Scientist: The target is a DUF4440 domain-containing protein from Rhodobacterales.

Target sequence: MKLGLLSATMMFVASNAMAQHAHTSGSPSETGQSQFAAIAEIVTLLRDDQNTDWAQVDIKALRDHLVDMDNVTTRASVERTVDGMSVKFIVIGDQVVTASIRRMVLAHSPMLQGSSDWTVTAGEIEGGASMLVQVGSDEELNQVLGLGFFGLMTIGAHHQQHHLMIATGRSPH

Starting minibinder: QVKGSLPYQDQEDMVDIYYEDYKYLAKVAGEDKKPKRLKKFLEAVEQILVSTGHPDLFEELIKLVNQ

Co-folded model of the target and the binder:
Amino acid sequence: MKLGLLSATMMFVASNAMAQHAHTSGSPSETGQSQFAAIAEIVTLLRDDQNTDWAQVDIKALRDHLVDMDNVTTRASVERTVDGMSVKFIVIGDQVVTASIRRMVLAHSPMLQGSSDWTVTAGEIEGGASMLVQVGSDEELNQVLGLGFFGLMTIGAHHQQHHLMIATGRSPH
Amino acid sequence: QVKGSLPYQDQEDMVDIYYEDYKYLAKVAGEDKKPKRLKKFLEAVEQILVSTGHPDLFEELIKLVNQ
């Protein structure tokens, strides 16, 4: 009884969390719904902030950025080569995806370098972009190989902050 | 180092979109007290900003870091 009660209590607490998740996720998850989930996170932050300047809010700009992210994550192909302590990623897509690849890879490379001990060099190539990562140990090499291109594109990224800045028109120009 | 096909107008669009992120990361990297990482980051951002015709934006970024 006490062992079953404790297990039932822990399961009941977990079930309550599952029920709350099921309540909020009553519809199936789809790519379009995942994009709406990202937008909804920012909308919640903006509505909860008493200082939001609604005249500057531009959710379309955020949506357009999410399309770039989706193009790279779902439509790009990645080739990896290893030479000693260097890992090169060649990222290629069709004409529409090429522009998304170039914007994201070129813009992200300084952020990846600044958030790591690695040297990161990015460049344009035909059909996309290249990213070269140079590391200083076998342990770092194994990390880069395990993360791959898509994992590396998350290092140094502050997605919520970045999305919020885009949605509020905080472009530097 | 960023090199691309000429002409590549998306580099100017990239600056318009991402300069606020560079300012934010420069502040965070400065607060982390990792000067080698901060130096490497600033060098990479300098190359982008100068090559796209925005050395003034890099100068403003350096002022922010030195505050």

All structures and outcomes here are model predictions, untested by experiment.

Scientist: What does Leu25→Phe/Lys40→Gln/Phe41→Leu do to the binder?

Colleague: It is predicted to be neutral, so the starting design remains the reference. The pose shifts, but Phe25 still meets target Met111 and His158. Gln40 trades hydrogen bonds to the target backbone at Asp117 and Trp118 for one at Ser116. Leu41 keeps target Pro110 and Met111 while losing Gly114.

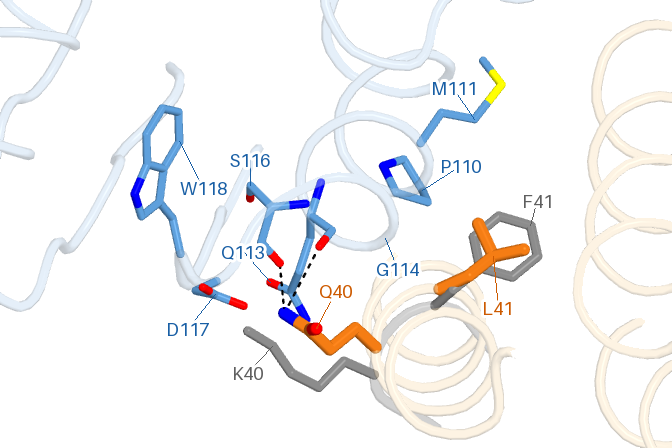
Lys40→Gln/Phe41→Leu near Pro110, Met111 and Gln113, with old side chains gray, new ones orange and target residues blue. These views use one predicted model apiece and draw its polar contacts as dashes; the text follows the consensus of the predictions, so the two can differ.

Scientist: And Tyr8→Phe/Arg37→Ser?

Colleague: That is inferior by the score, with no reliable pose. In the reference, Tyr8 rests on target Arg102, while Arg37 forms a salt bridge with target Asp117 and bonds to the neighboring backbone. Serine lacks that reach and charge, which may matter.

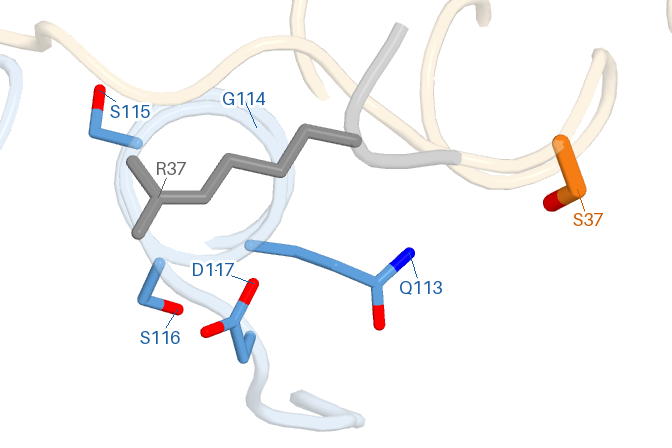
Arg37→Ser laid onto the earlier pose, near target Ser115, Ser116 and Asp117.

Scientist: How does Gly4→Asn/Ile17→Thr/Phe41→Tyr/Ala44→Gly fare?

Colleague: It is far superior by the score and becomes the reference. In a shifted pose, Thr17 meets target Arg103, and binder Met14 gains Ala99, Arg102 and Arg103. Tyr41 still covers target Pro110 and Met111, Gly44 only grazes Pro110, and Asn4 makes no lasting contact. Losing the methyl at 44 may let the helices settle differently, but no edit is isolated.

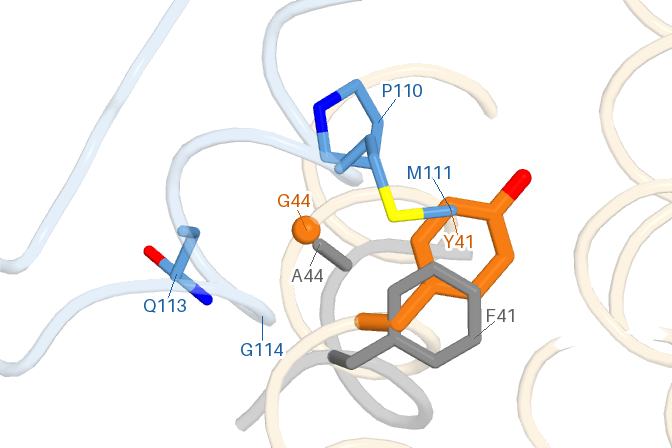
Phe41→Tyr/Ala44→Gly beside target Pro110, Met111, Gln113 and Gly114.

Scientist: What about Glu20→Asp/Val45→Ser/Thr52→His?

Colleague: The prediction is deleterious. Asp20 stays against target Arg170 and His52 reaches target Leu106, but Ser45 nearly loses Pro110. Replacing a nonpolar side chain with a hydroxyl beside that proline ring is a plausible cost.

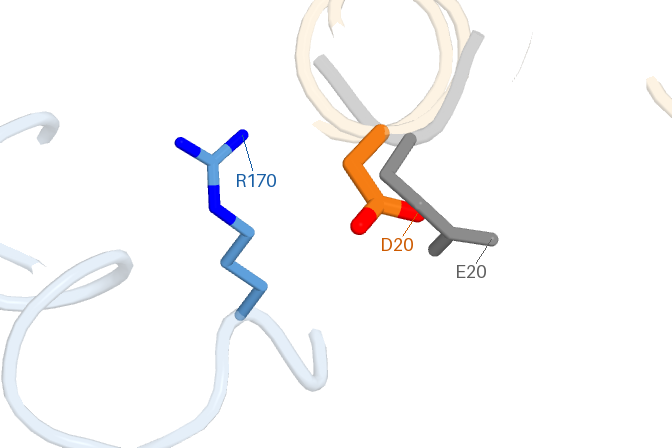
Glu20→Asp beside target Arg170.

Scientist: Next is Val2→Ile/Asp21→Ala/Val45→Arg/Ile48→Val.

Colleague: This trial is far inferior by the score and yields no dependable pose. Alanine cannot make Asp21's hydrogen bond to target His162 or its salt bridge to Arg170. Arginine also brings bulk and charge to where Val45 meets target Pro110. Either could be responsible.

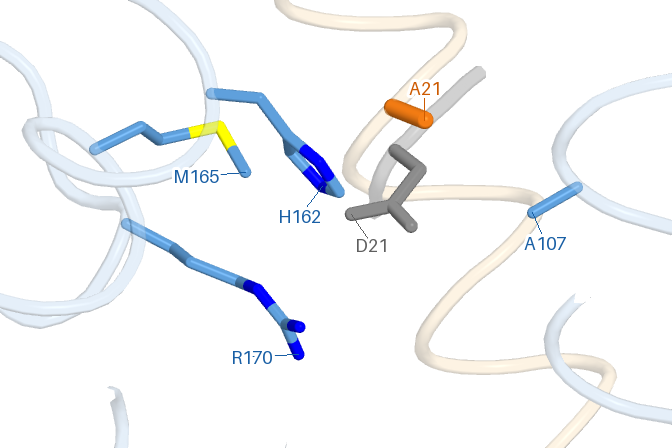
Asp21→Ala laid onto the earlier pose, near target His162, Met165 and Arg170.

Scientist: And Lys40→Arg/Tyr41→Leu/Gly44→Ala?

Colleague: It is predicted to be strongly deleterious. Arg40 keeps most of lysine's backbone bonds, Leu41 loses target Met111, and Ala44 presses on Pro110. As the pose shifts, binder Met14 leaves target Ala99 and Arg102, and Thr17 leaves Arg103. Leu41 with Ala44 is tolerated in the first trial, so context probably matters.

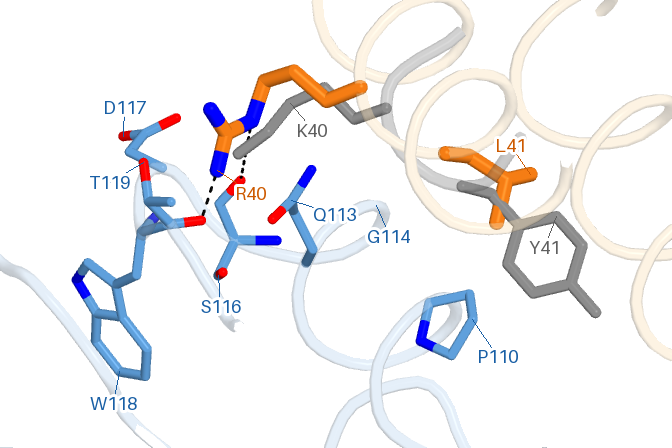
Lys40→Arg/Tyr41→Leu near target Pro110, Gln113, Ser116 and Trp118.

Scientist: What happens with Asp10→Tyr/Tyr41→Ile?

Colleague: The result is far inferior by the score. Tyr10 gains target Gln95 and Ala99, but Ile41 only brushes Pro110 and loses Met111 in a shifted pose. A short, branched side chain may cover that nonpolar patch less well than a ring.

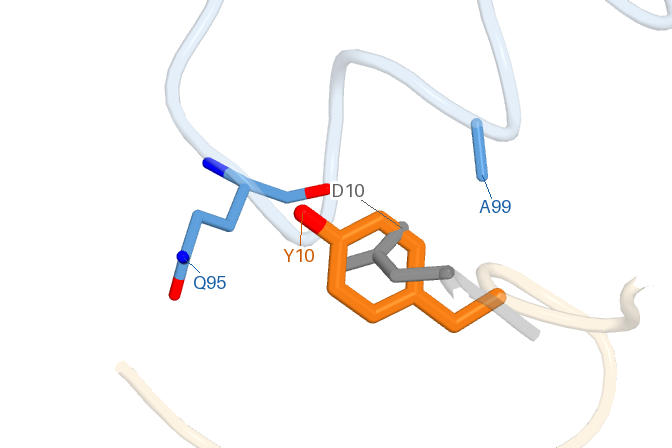
Asp10→Tyr beside target Gln95 and Ala99.

Scientist: How about Tyr18→Phe/Tyr22→Thr/Lys40→Gly/Gln47→Glu?

Colleague: A strongly deleterious outcome is predicted, with a different pose. Phe18 only skims the target helix, and Thr22 loses tyrosine's contacts with Leu106, Ala107 and Pro110. Gly40 has no side chain to bond to the target backbone, and Glu47 loses the bond to Ala122. The cost cannot be divided among these losses.

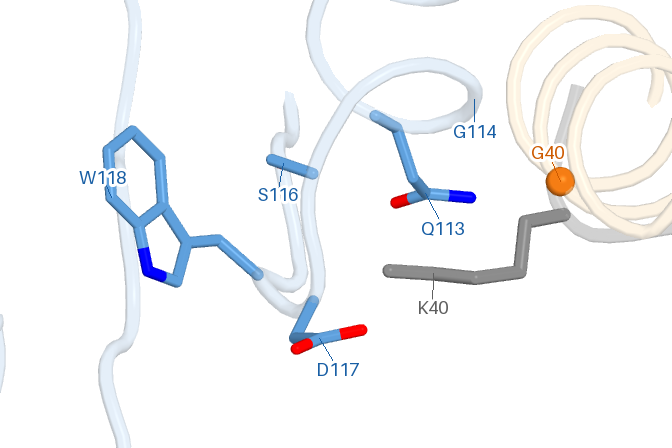
Lys40→Gly near target Gln113, Ser116 and Trp118.

Scientist: And Gln9→Glu/Met14→Leu/Glu43→Phe/Gly44→Asn?

Colleague: By the score it is far inferior, and no trustworthy pose emerges. Leucine may fit less well where flexible Met14 lies against target Ala99, Arg102 and Arg103. Asn44 could also crowd target Pro110 and Gln113. Both explanations are tentative.

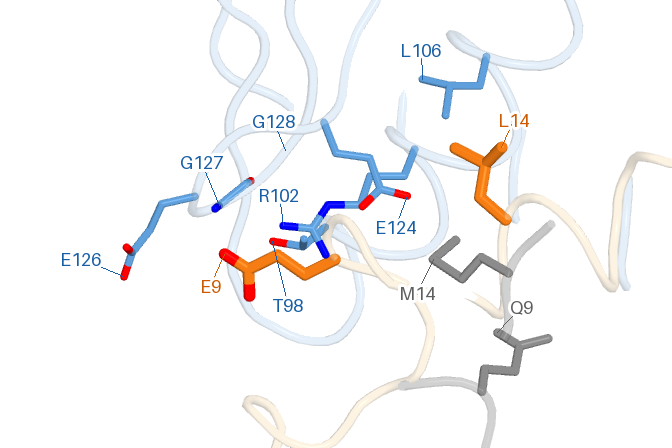
Gln9→Glu/Met14→Leu laid onto the earlier pose, near target Arg102, Leu106 and Glu124.

Scientist: What does Tyr18→Lys/Glu20→Asp/Lys27→Ala/Ile48→Val give?

Colleague: It is predicted to be deleterious. The pose shifts, Lys18 keeps target Leu106 but loses Ala107, and neither Asp20 nor Ala27 holds a contact. Val48 preserves isoleucine's contacts with target Leu106 and Pro110. A charged chain at 18 may suit this nonpolar surface less than a ring does.

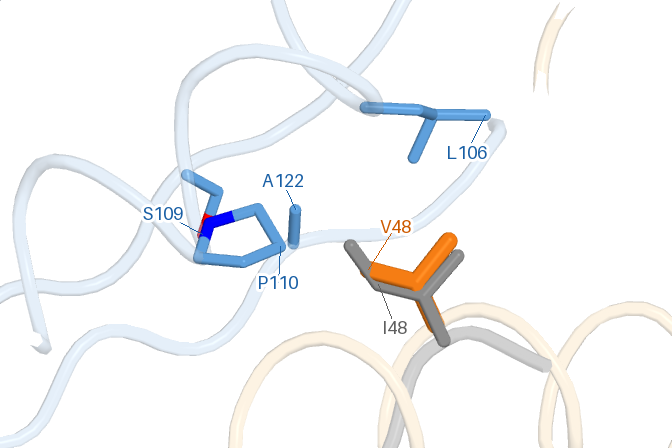
Ile48→Val beside target Leu106, Pro110 and Ala122.

Scientist: Now Met14→Phe/Tyr24→Glu/Leu25→Pro?

Colleague: That one is inferior by the score. Phe14 loses methionine's contacts, Glu24 keeps target Gln161 but loses Met165, and Pro25 leaves Met111. Proline lacks the backbone hydrogen that a helix needs, so it may distort the binder's first helix and contribute to the shifted pose.

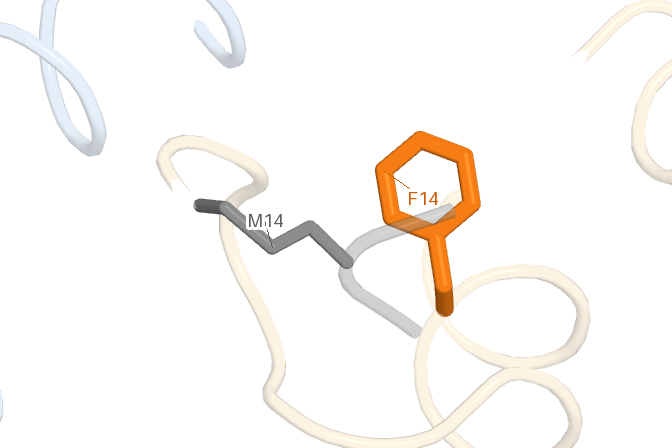
Met14→Phe, with the old binder laid onto the new pose and no target residue close enough to draw.

Scientist: And Glu20→Asp/Ile48→Val alone?

Colleague: The pair is predicted to be beneficial and becomes the reference. The shorter Asp20 forms a salt bridge with target Arg170 and touches Met165, while Val48 keeps Leu106 and Pro110. The pose shifts, and binder Tyr18 gains a hydrogen bond to target Leu106's backbone. The earlier setback with this pair therefore points to Tyr18→Lys, Lys27→Ala or both.

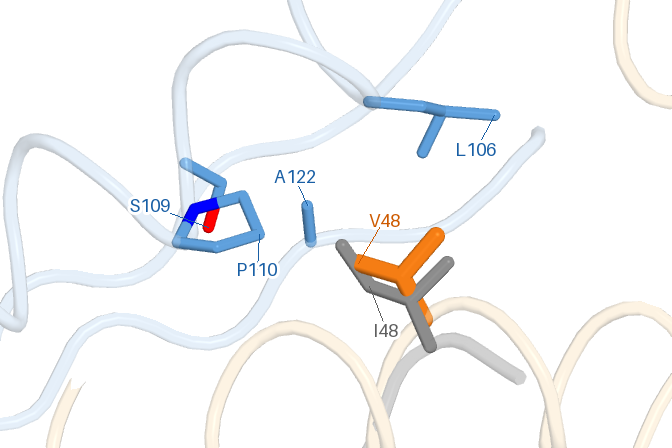
Ile48→Val near target Leu106, Ser109 and Pro110.

Scientist: What about Asp10→Gln/Asp13→Glu/Lys40→Ile?

Colleague: It is far inferior by the score, without a credible pose. Both aspartates have little target contact in the reference, whereas Lys40 hydrogen-bonds to the target backbone at Gln113, Ser116 and Trp118. Isoleucine's side chain cannot donate such bonds, making it the likeliest cause.

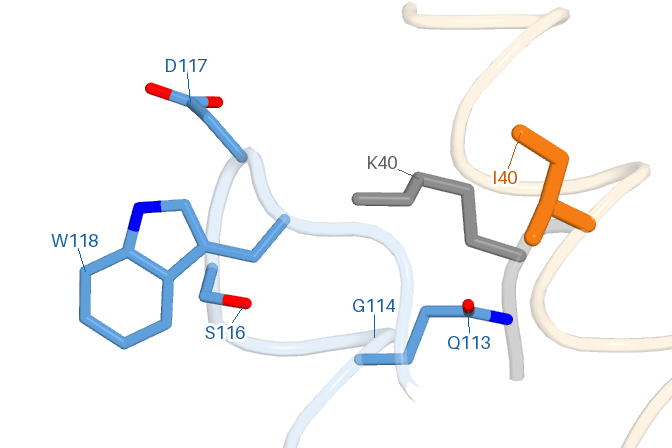
Lys40→Ile near target Gln113, Ser116 and Trp118.

Scientist: How does Gln11→Phe/Tyr41→Phe/Thr52→His do?

Colleague: It is superior by the score and becomes the reference. Phe11 adds a nonpolar contact with target Leu106, and Phe41 covers Pro110 and Met111 without needing a hydroxyl. Where Thr52 only rests on target Glu124, His52 also bonds to its backbone and meets Leu106 and Gly123. Binder Val2 and Asn4 gain contacts too. His52 also appears in an earlier, inferior trial, so any benefit seems to depend on its companions.

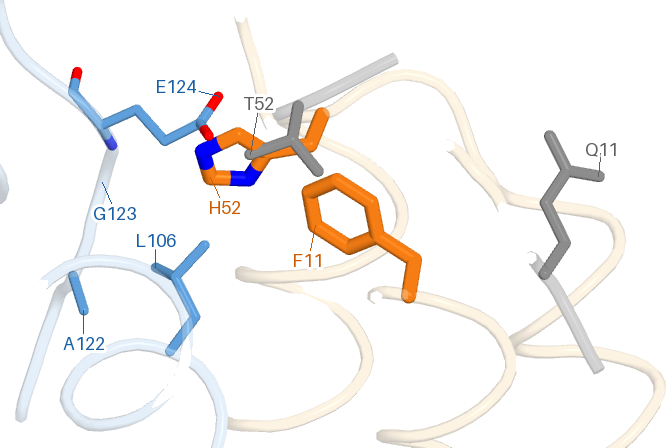
Gln11→Phe/Thr52→His around target Leu106, Gly123 and Glu124.

Scientist: And Phe11→Glu/Met14→Glu/Arg37→Gln?

Colleague: The prediction is strongly deleterious. The pose shifts and Glu11 loses target Leu106. Glu14 lies against target Arg102 and Arg103 but also near Glu124, whose like charge may repel it. Gln37 gives up the salt bridge to target Asp117 and the bond to Ser116.

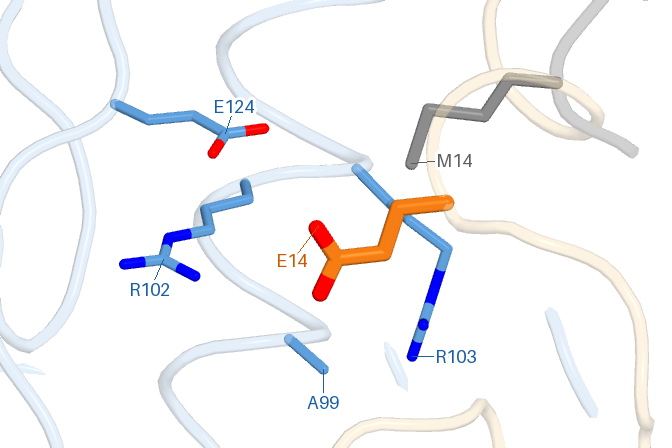
Met14→Glu near target Arg102, Arg103 and Glu124, with the old binder laid onto the new pose.

Scientist: What of Arg37→Asn/His52→Asn?

Colleague: This is far inferior by the score. Asn37 loses target Ser116 and Asp117, while Asn52 scarcely reaches Glu124. The pose shifts, and binder Val2 and Asn4 lose their recently gained contacts. Both asparagines may be too short to hold the binder's second helix in place.

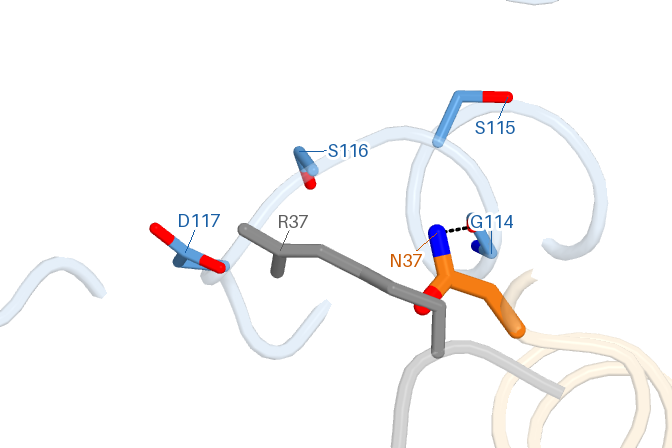
Arg37→Asn near target Gly114, Ser116 and Asp117.

Scientist: And Asp16→Glu/Glu60→Ile?

Colleague: It is predicted to be neutral, so the reference stays. Glu16 loses the hydrogen bonds to target Ser171 and His173, and Ile60 loses one to His173, suggesting these are dispensable. Binder Arg37 also loses its salt bridge, so that bridge alone may not explain arginine's apparent value.

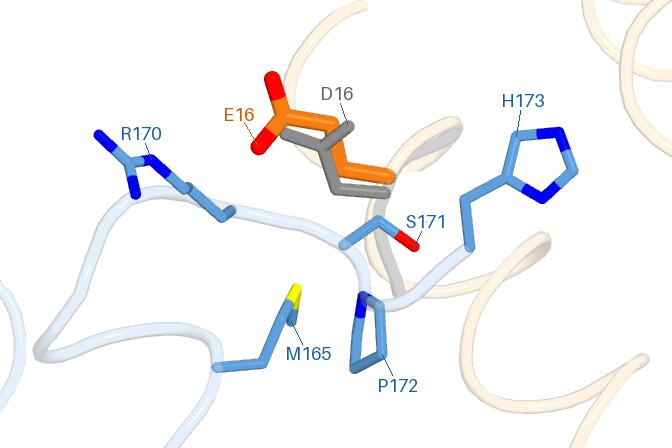
Asp16→Glu near target Met165, Ser171 and His173.

Scientist: What does Leu6→Ile/Tyr18→Phe/Asp20→Asn do?

Colleague: By the score it is about level, and the reference is unchanged. Ile6 keeps leucine's contacts with target Ala99, Arg102, Arg103 and Glu124. Phe18 still lies on target Ala107 and Pro110, and Asn20 on Met165, though their respective hydrogen bonds to Leu106 and His158 disappear. Packing seems to matter more here than those bonds.

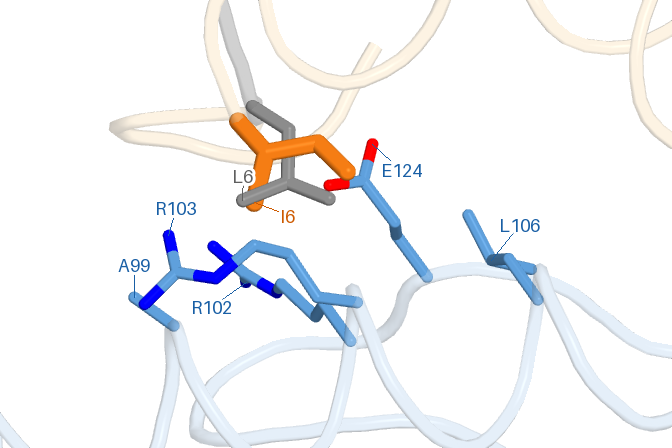
Leu6→Ile beside target Ala99, Arg102, Arg103 and Glu124.

Scientist: Which design is best overall?

Colleague: The current reference, which is far superior to the start by the score and has a confidently predicted interface. It carries Gly4→Asn/Gln11→Phe/Ile17→Thr/Glu20→Asp/Ala44→Gly/Ile48→Val/Thr52→His, with position 41 back to phenylalanine.

Its sequence is: QVKNSLPYQDFEDMVDTYYDDYKYLAKVAGEDKKPKRLKKFLEGVEQVLVSHGHPDLFEELIKLVNQ

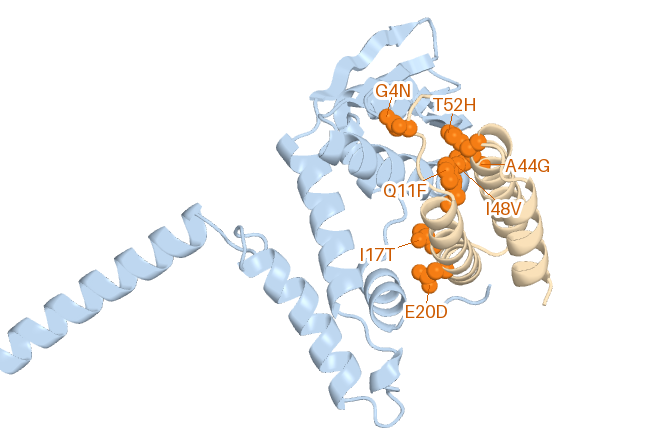
The final complex, with the target pale blue, the binder pale orange and side chains that differ from the start as orange spheres.

Scientist: What does this target want from a binder?

Colleague: The predictions favor nonpolar cover over target Leu106, Ala107, Pro110 and Met111. On the binder, that means aromatic rings at 11, 18 and 41, methionine at 14, and compact nonpolar residues at 45 and 48, alongside glycine at 44.

Around that patch, they favor polar side chains with enough reach. Binder Lys40 bonds to the target backbone at Gln113, Ser116 and Trp118, although glutamine is tolerated in the starting design. Arg37 reaches target Ser116 and Asp117, His52 meets the strand at Glu124, and Asp21 bonds to His158 or His162, depending on the pose. Positions 6, 16, 20 and 60 look more forgiving.

The predictions disfavor charge at binder positions 11, 14, 18 and 45, short replacements at 37, glycine or isoleucine at 40, and proline within the first helix. Because every trial combines edits, these preferences for single positions remain inferences.